Nanobody variants against a DUF2267 domain-containing protein

The target was a DUF2267 domain-containing protein from Alphaproteobacteria: MTVPMDYLYASRDFRRFLGSVKERAMLATNNQSYAVTRAVLHVFRSHLALRDVLVFAEILPPLLRVTFLEGLGAEHKPIAFPDRQTLLEEVKAVREPHNIAPDSAIDDVAEILRAEIGEATLRRVLGRMPQDAQAYWLAS

The starting nanobody, numbered sequentially along its chain, was: QLQLVESGGGLVQAGGSMRLSCAASGSLPLPIWGWHRQAPGKQRELVAAIVAGVTIYDDSVKGRFTISRDNTKNTVYLQMNSLKVEDTAVYYCARHDIVDDGETYWGQGTQVTVSS

The predicted pose of the binder on its target:
């Protein structure tokens, strides 16, 4: 039975992801990295129709998927994507302990996510979504 | 330091039910809660885990055991039904800090004995 090993591998992979975000965003702690990562994911989610939320969740590694879906309820009501500056303000406004997102927060998390799940996979999934969803994660 | 206190163990007849509880003294962002068990002469093994409502079970307990969490009480539960003699073990609550230090915090353990 390998169930315990799968759980440990997911934990290690998630911590590695958080470590990479921490270094890229010049954060001091993994708790800060988690808070920033969660904020970036949740702001993105808040602008997606529920169908697109579920589709995007499927390509995430397990603990990023859990983080992305945390707190999603039946009352999910997306609003249209605003401009990049407003999205950054939304990220900074997420009330989470240790959320000290830098101005580069969306770009920093996006770079590490592209490395983690692959740009080809991201482009395929995001290509079925509005252009603003693509612009959130993909560099031109 | 995070402290975990298990309760609810004891003696039960085969086919019976028992509920274990584990209360934590502190909060962690995105914790993984787990129940492990160690039978005499065996290695400690994962029985069930929960993170943000997602549950995982060892095949030997699927359909019989249920892990659940009460966020307001910072407590995790293990409901054990249709108990078998093979379930006899010391049961340990664990809380894994997946964000900060990667450490697992363990309770002291509670004995569950299933008699035939």
């Amino acid at each position: 039975m390998t169930v315990p090993m799968d759980y440990l591998y997911a934990s290690r992979d998630f911590r590695r992801f958080l470590g990479s975000v921490k270094e890229r965003a010049m954060l001091a702690t993994n708790n800060q990295s988690y808070a920033v990562t969660r904020a970036v994911l949740h702001v993105f989610r808040s602008h997606l129709a529920l169908r697109d939320v579920l589709v995007f969740a499927e390509i995430l590694p397990p603990l990023l998927r859990v983080t992305f879906l945390e707190g999603l309820g039946a009352e999910h009501k997306p609003i249209a994507f605003p401009d990049r500056q407003t999205l950054l303000e939304e990220v900074k406004a997420v009330r989470e302990p240790h959320n000290i997102a830098p101005d580069s927060a969306i770009d920093d998390v996006a770079e590490i996510l592209r490395a983690e799940i692959g740009e080809a996979t991201l482009r395929r999934v995001l290509g079925r979504m509005p252009q603003d969803a693509q612009a959130y994660w993909l560099a031109s | 330091q995070l402290q975990l206190v298990e309760s609810g163990g004891g003696l039960v007849q085969a086919g019976g039910s028992m509920r274990l509880s584990c209360a934590a003294s502190g909060s962690l962002p995105l914790p993984i809660w787990g129940w492990h068990r160690q039978a005499p002469g065996k290695q400690r093994e994962l029985v069930a885990a929960i993170v943000a409502g997602v549950t995982i079970y060892d095949d030997s307990v699927k359909g019989r055991f249920t892990i659940s969490r009460d966020n307001t009480k910072n407590t995790v539960y293990l409901q054990m039904n249709s108990l078998k003699v093979e379930d006899t073990a010391v049961y340990y609550c664990a809380r894994h800090d997946i964000v900060d230090d990667g450490e697992t915090y363990w309770g002291q353990g509670t004995q569950v004995t299933v008699s035939s």

All structures and outcomes here were predicted by computation rather than measured.

1. D100N was predicted to improve recognition of the target. In the binder's CDR3 loop, Asp100 had made backbone hydrogen bonds with target Arg15 and Asn30. Asn100 bonded to target Asn31 instead, while binder Val99 lost its contact with that residue. Asparagine keeps the size of aspartate but drops the charge and adds a hydrogen bond donor, which may have suited this polar patch. The design became the parent sequence.

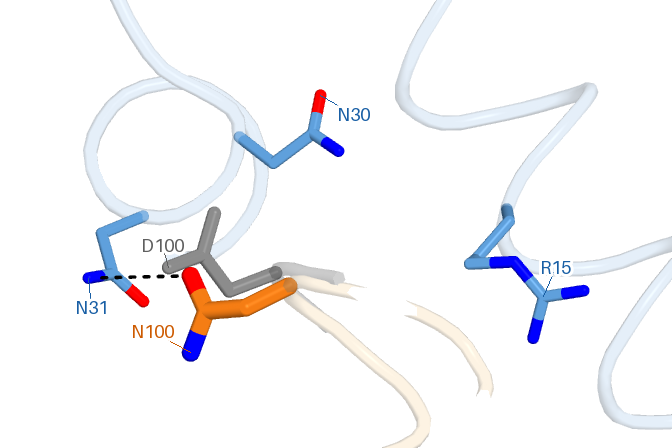
D100N is shown with the old side chain in gray, the new one in orange, and target Arg15, Asn30 and Asn31 in blue. Dashes in these pictures mark polar contacts in a single prediction; some don't hold up in repeat predictions, and the text doesn't count them.

2. I56R was probably a neutral change for predicted binding. Ile56, in CDR2, had no consistent partner, whereas Arg56 lay against target Pro4 and Tyr7 and formed a salt bridge with Asp6. Binder His36 also reached target Thr2. The cost of ordering and desolvating a long, charged side chain may have cancelled these gains. The mutation was not kept.

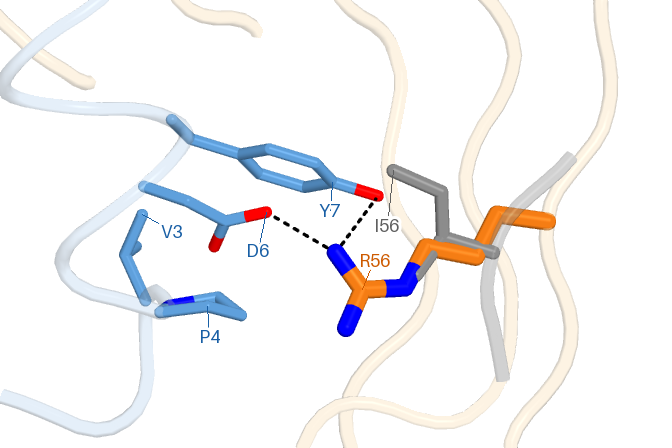
I56R is shown with target Val3, Pro4, Asp6 and Tyr7.

3. As far as modelled binding went, P29G was highly detrimental. Pro29, in CDR1, had rested against target Tyr34, and with glycine the binder could not be placed reliably. Glycine removes the nonpolar ring and frees the backbone, so either lost packing or a looser loop could have been responsible. Pro29 stayed.

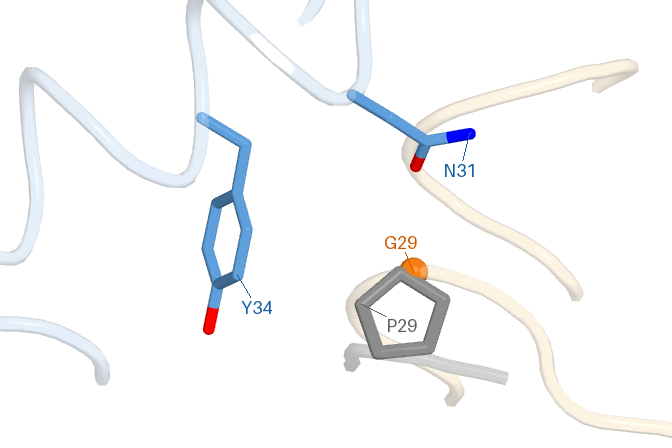
P29G is shown with target Asn31 and Tyr34.

4. The N100L variant was expected to bind the target far worse. Binder Asn100 had hydrogen bonded to target Asn31, and the leucine design yielded no dependable arrangement of the complex. Leucine is roughly similar in size, but its side chain cannot hydrogen bond, which suggested that this position needed polarity. The parent sequence kept Asn100.

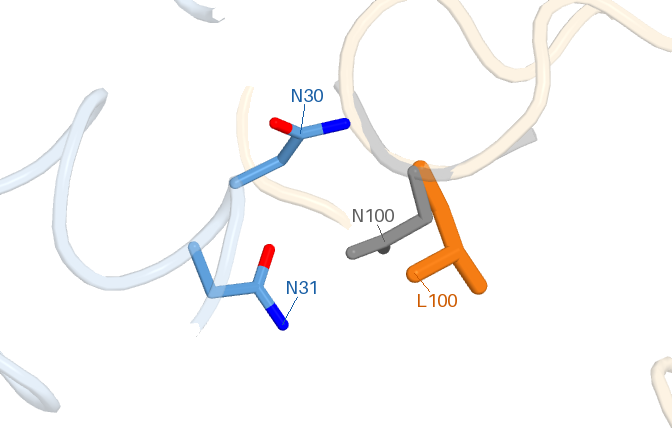
N100L is shown with target Asn30 and Asn31.

5. I32H was flagged for a large loss of predicted affinity. Ile32, in CDR1, had packed against target Tyr7, while histidine left the binding geometry uncertain. A flat, polar imidazole was plausibly a poor substitute for a branched hydrocarbon beside that ring. The mutation was dropped.

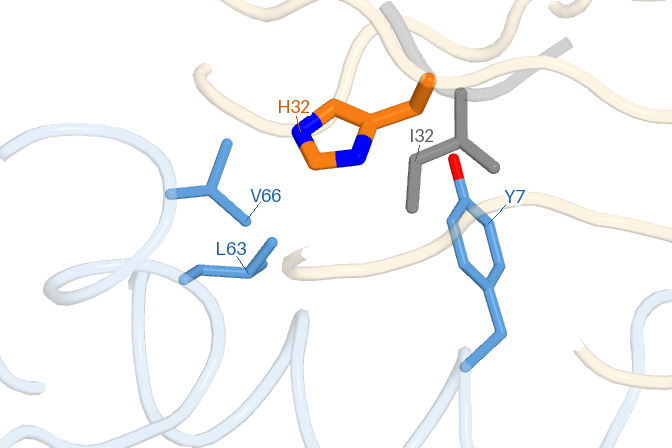
I32H is shown with target Tyr7, Leu63 and Val66.

6. With L30V, computed binding went down sharply. Leu30, in CDR1, had touched two aromatic residues on the target's helices, Phe14 and Tyr34. Valine is one carbon shorter and may have been unable to span them, although no trustworthy complex emerged to show this. Leu30 was retained.

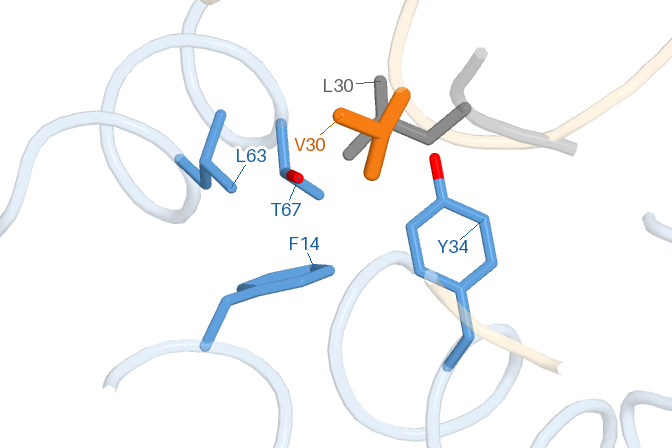
L30V is shown with target Phe14, Tyr34, Leu63 and Thr67.

7. D101T was predicted to improve recognition greatly. In CDR3, both Asp101 and Thr101 only grazed target Arg15, and the one added contact lay elsewhere, between binder His96 and target Tyr7. The contacts did not explain so large a gain, though removing a negative charge may have changed how the loop sat. The parent sequence now carried D100N/D101T.

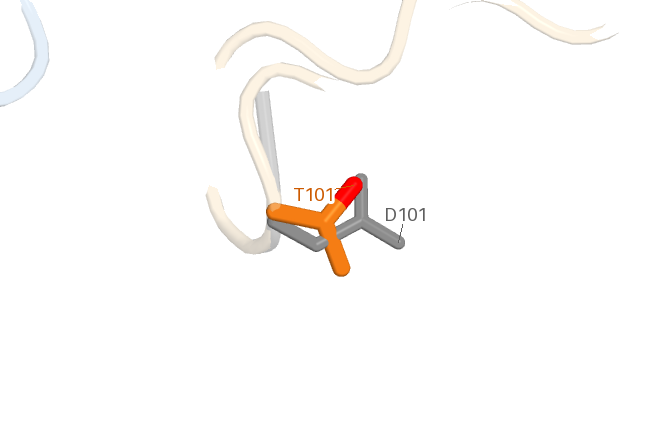
D101T is shown with no target residue near enough to be drawn.

8. L30W probably made a much worse binder, according to the prediction. Where Leu30 had met both target Phe14 and Tyr34, Trp30 met only Tyr34. The binder shifted, and its Leu46, Ile56 and His96 lost their respective contacts with target Tyr7, Val3 and Leu8. The indole seemed too bulky to fit without disturbing distant parts of the interface, and it was not kept.

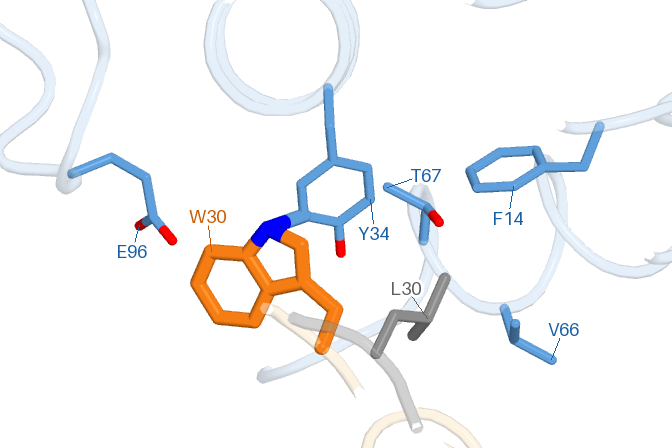
L30W is shown with target Phe14, Tyr34, Val66, Thr67 and Glu96.

9. For modelled binding, A52Y was strongly detrimental. Ala52, in CDR2, had only brushed target Val66 and Glu70. Tyr52 packed against target Leu63 and Val66, but the binder moved: its Val51 gained target Tyr7, its Ile32 and Leu46 lost that ring, and its Ile56 left target Val3. Making room for tyrosine apparently cost more than the new packing returned. Ala52 stayed.

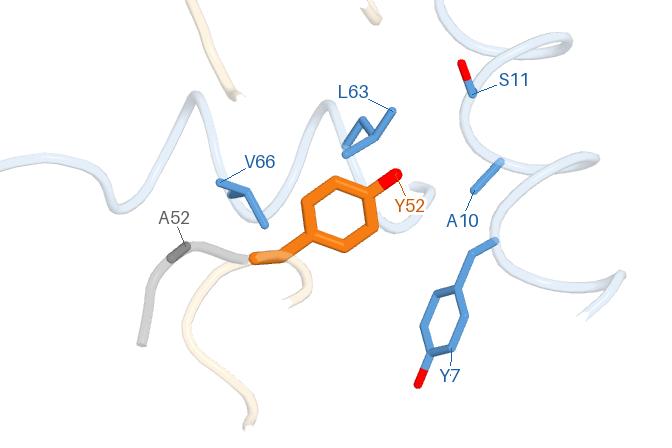
A52Y is shown with the old binder laid onto the new pose, beside target Tyr7, Ala10, Ser11, Leu63 and Val66.

10. The L30V variant, this time made on the D100N/D101T parent sequence, was again expected to bind far worse. Val30 held on to target Tyr34 but missed Phe14, supporting the idea that it was too short. Binder Ala52 gained target Val66, yet binder Ile32 and Leu46 came off target Tyr7, and binder Ile98 lost its backbone hydrogen bond to target Arg15. With both a smaller and a larger residue faring badly, leucine appeared well matched to the space and was retained.

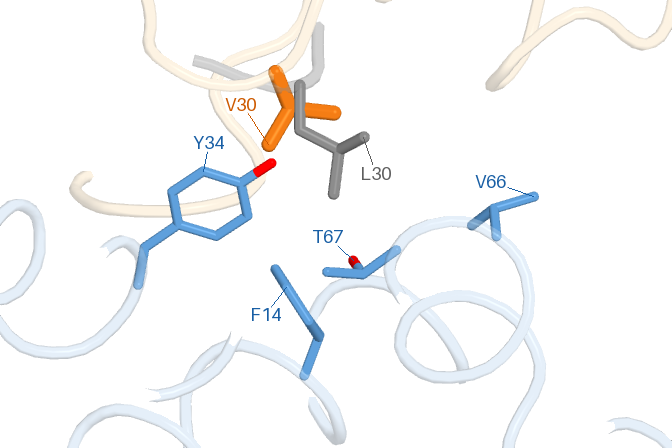
L30V is shown with target Phe14, Tyr34, Val66 and Thr67.

11. A52R drew a flag for lower predicted affinity. In place of alanine's glancing contacts, Arg52 lay along target Val66 and Glu70, formed a salt bridge with Glu70 and hydrogen bonded to Tyr34. Binder Leu46 gained target Pro4, and binder Val99 and Asn100 gained backbone hydrogen bonds with target Arg15. Only the contact between binder His96 and target Leu8 disappeared. These changes did not account for the decline, though confining a large, charged residue may have been costly. The mutation was set aside.

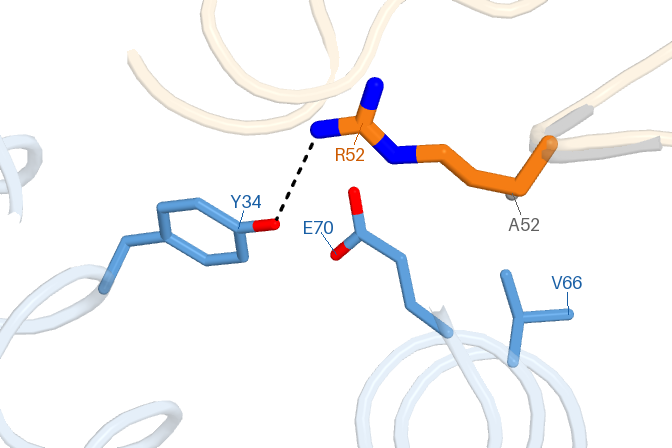
A52R is shown with target Tyr34, Val66 and Glu70.

12. When H96D was made, computed binding fell steeply. His96, in CDR3, had nestled against target Tyr7, Leu8 and Ser11 and hydrogen bonded to Ser11. Asp96 offered only a hydrogen bond to Tyr7. The binder repositioned, separating its Leu46 from target Tyr7 and its Ile98 from target Leu63. A short carboxylate presumably could not replace the ring's fit against this helix, and His96 stayed.

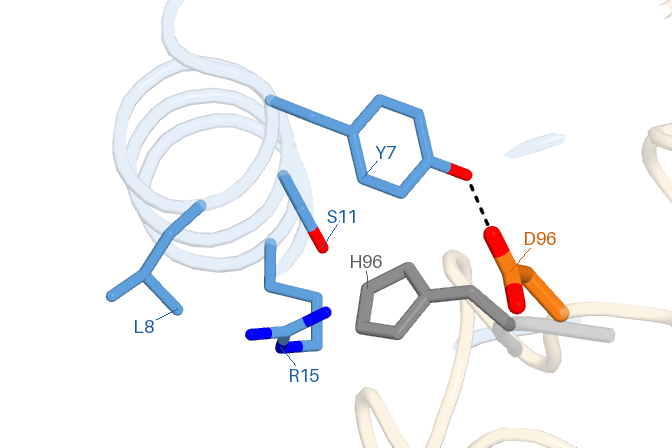
H96D is shown with target Tyr7, Leu8, Ser11 and Arg15.

13. With I98V, recognition of the target was predicted to improve. Like Ile98, Val98 in CDR3 contacted target Ser11, Phe14 and Leu63 and made a backbone hydrogen bond with Arg15. Binder Ile56 lost target Val3, so the contacts gave no clear reason for the gain. Valine keeps isoleucine's branching next to the backbone with one carbon fewer, and perhaps fitted more comfortably. The parent sequence became I98V/D100N/D101T.

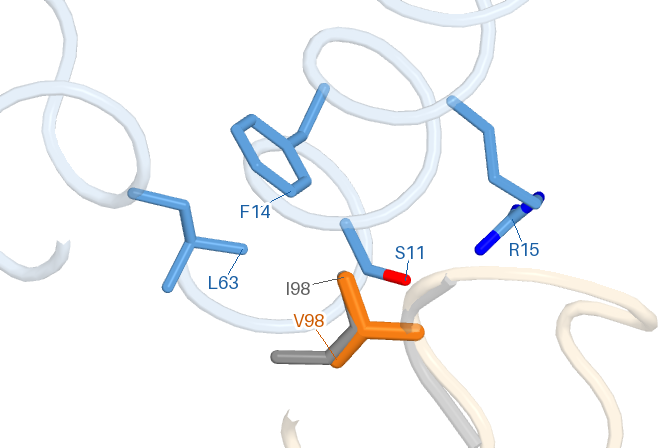
I98V is shown with target Ser11, Phe14, Arg15 and Leu63.

14. T101N was probably neutral for predicted binding. Asn101 skimmed target Arg15 just as Thr101 had, while binder Ile56 regained target Val3 and binder Val98 lost target Ser11. Two uncharged polar residues performing alike suggested that the earlier gain here came from removing aspartate more than from anything particular to threonine. Thr101 was retained.

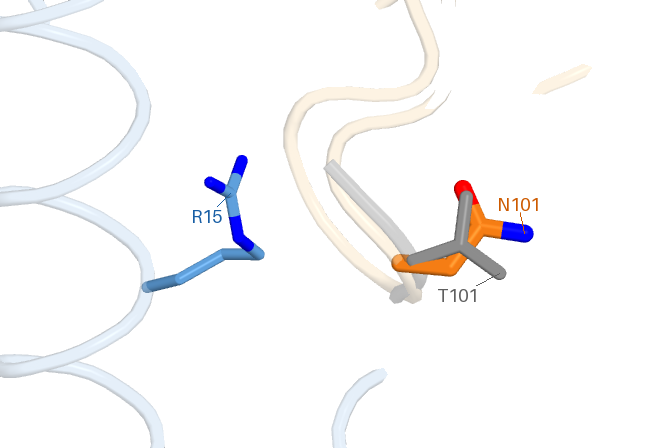
T101N is shown with target Arg15.

15. In terms of modelled binding, H96Q was detrimental. Gln96 preserved the hydrogen bond to target Ser11 but lacked histidine's packing against Leu8 and Ser11. Binder Ala52 and Ile56 picked up target Val66 and Tyr7, respectively, while binder Leu46 left Tyr7 and binder Val98 lost its backbone bond to target Arg15. The Ser11 hydrogen bond thus seemed to be only part of histidine's contribution. The parent sequence stood.

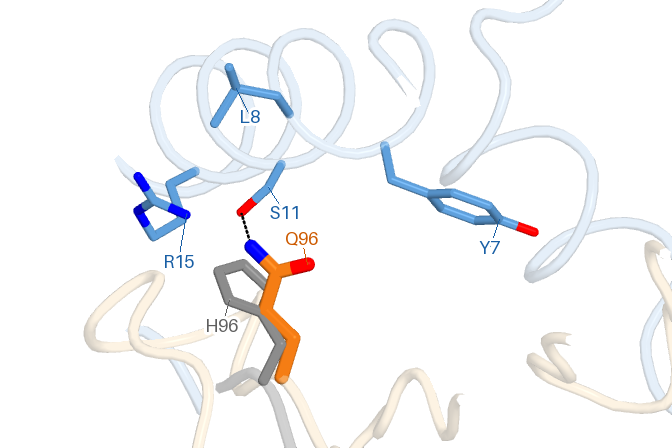
H96Q is shown with target Tyr7, Leu8, Ser11 and Arg15.

16. The V98L variant was expected to bind much worse. Leu98 kept valine's contacts with target Ser11, Phe14 and Leu63 and the backbone bond to Arg15. The sole loss, between binder His96 and target Leu8, hardly explained the size of the drop. Leucine branches farther from the backbone than valine or isoleucine, so shape may have mattered even with the same neighbors. Val98 stayed.

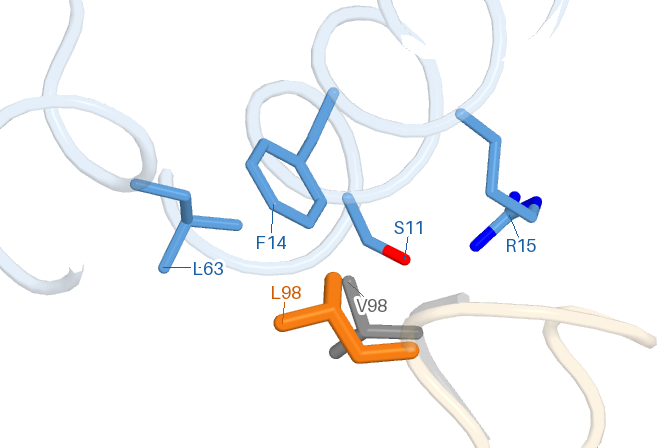
V98L is shown with target Ser11, Phe14, Arg15 and Leu63.

17. P29V was flagged as making little difference to predicted affinity. Val29 maintained proline's contact with target Tyr34 and added Asn31, and binder Ile56 touched target Val3 again. Set beside the glycine result, this suggested that a compact nonpolar side chain was enough, even without proline's ring. The mutation was not carried forward.

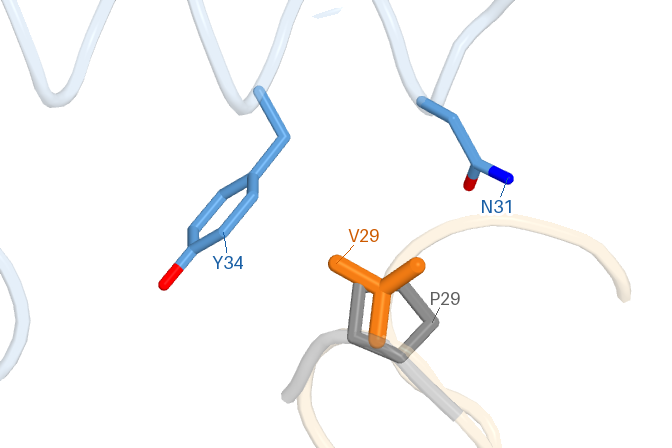
P29V is shown with target Asn31 and Tyr34.

18. With H96L, computed binding went far down. His96 had packed against target Leu8 and Ser11 and hydrogen bonded to the latter, whereas Leu96 found no lasting partner. Binder Leu46 also lost target Tyr7, and binder Val98 its backbone bond to target Arg15. Hydrophobic bulk alone apparently could not stand in for the polar ring, and His96 was kept.

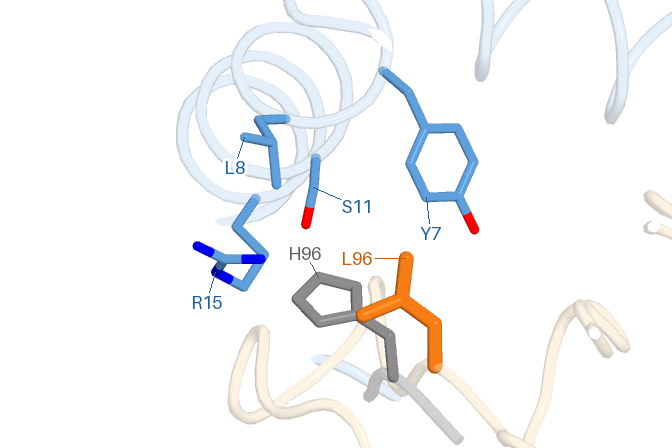
H96L is shown with target Tyr7, Leu8, Ser11 and Arg15.

The best design overall was I98V/D100N/D101T, which ranked far above the start and had a confidently predicted interface: QLQLVESGGGLVQAGGSMRLSCAASGSLPLPIWGWHRQAPGKQRELVAAIVAGVTIYDDSVKGRFTISRDNTKNTVYLQMNSLKVEDTAVYYCARHDVVNTGETYWGQGTQVTVSS

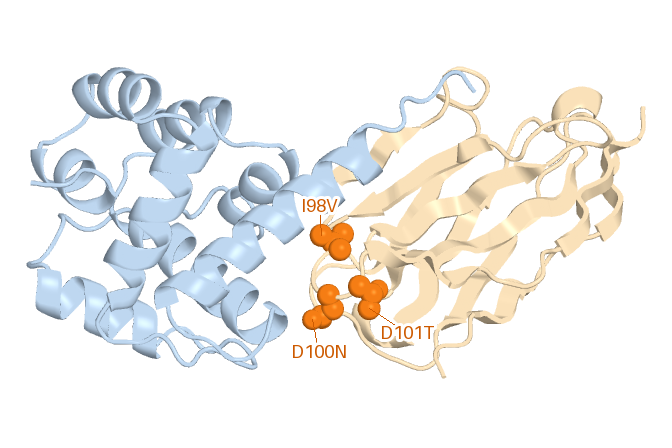
The whole final complex is shown with the target in pale blue, the binder in pale orange, and side chains that differ from the start as orange spheres.

The predictions favored a binder that met the target's helices with closely sized nonpolar side chains. In CDR1, that meant proline or valine at position 29 against target Tyr34, leucine at 30 spanning target Phe14 and Tyr34, and isoleucine at 32 against target Tyr7. In CDR3, valine did best at 98, beside target Ser11, Phe14 and Leu63. Binder Val99 covered target Leu18, Asn30 and Tyr34, and binder Leu46, Val51, Val54 and Asp58 added further packing, although none of these five was varied.

At the binder's polar positions, the predictions favored histidine at 96, which both packed against the target and hydrogen bonded to its Ser11, asparagine at 100 facing target Asn31, and uncharged threonine or asparagine at 101. They disfavored aspartate at all three of these positions, glutamine at 96, leucine at 96, 98 or 100, glycine at 29, histidine at 32, and valine or tryptophan at 30. Position 52 was best left small, since tyrosine and arginine both made more contacts there yet lowered predicted binding.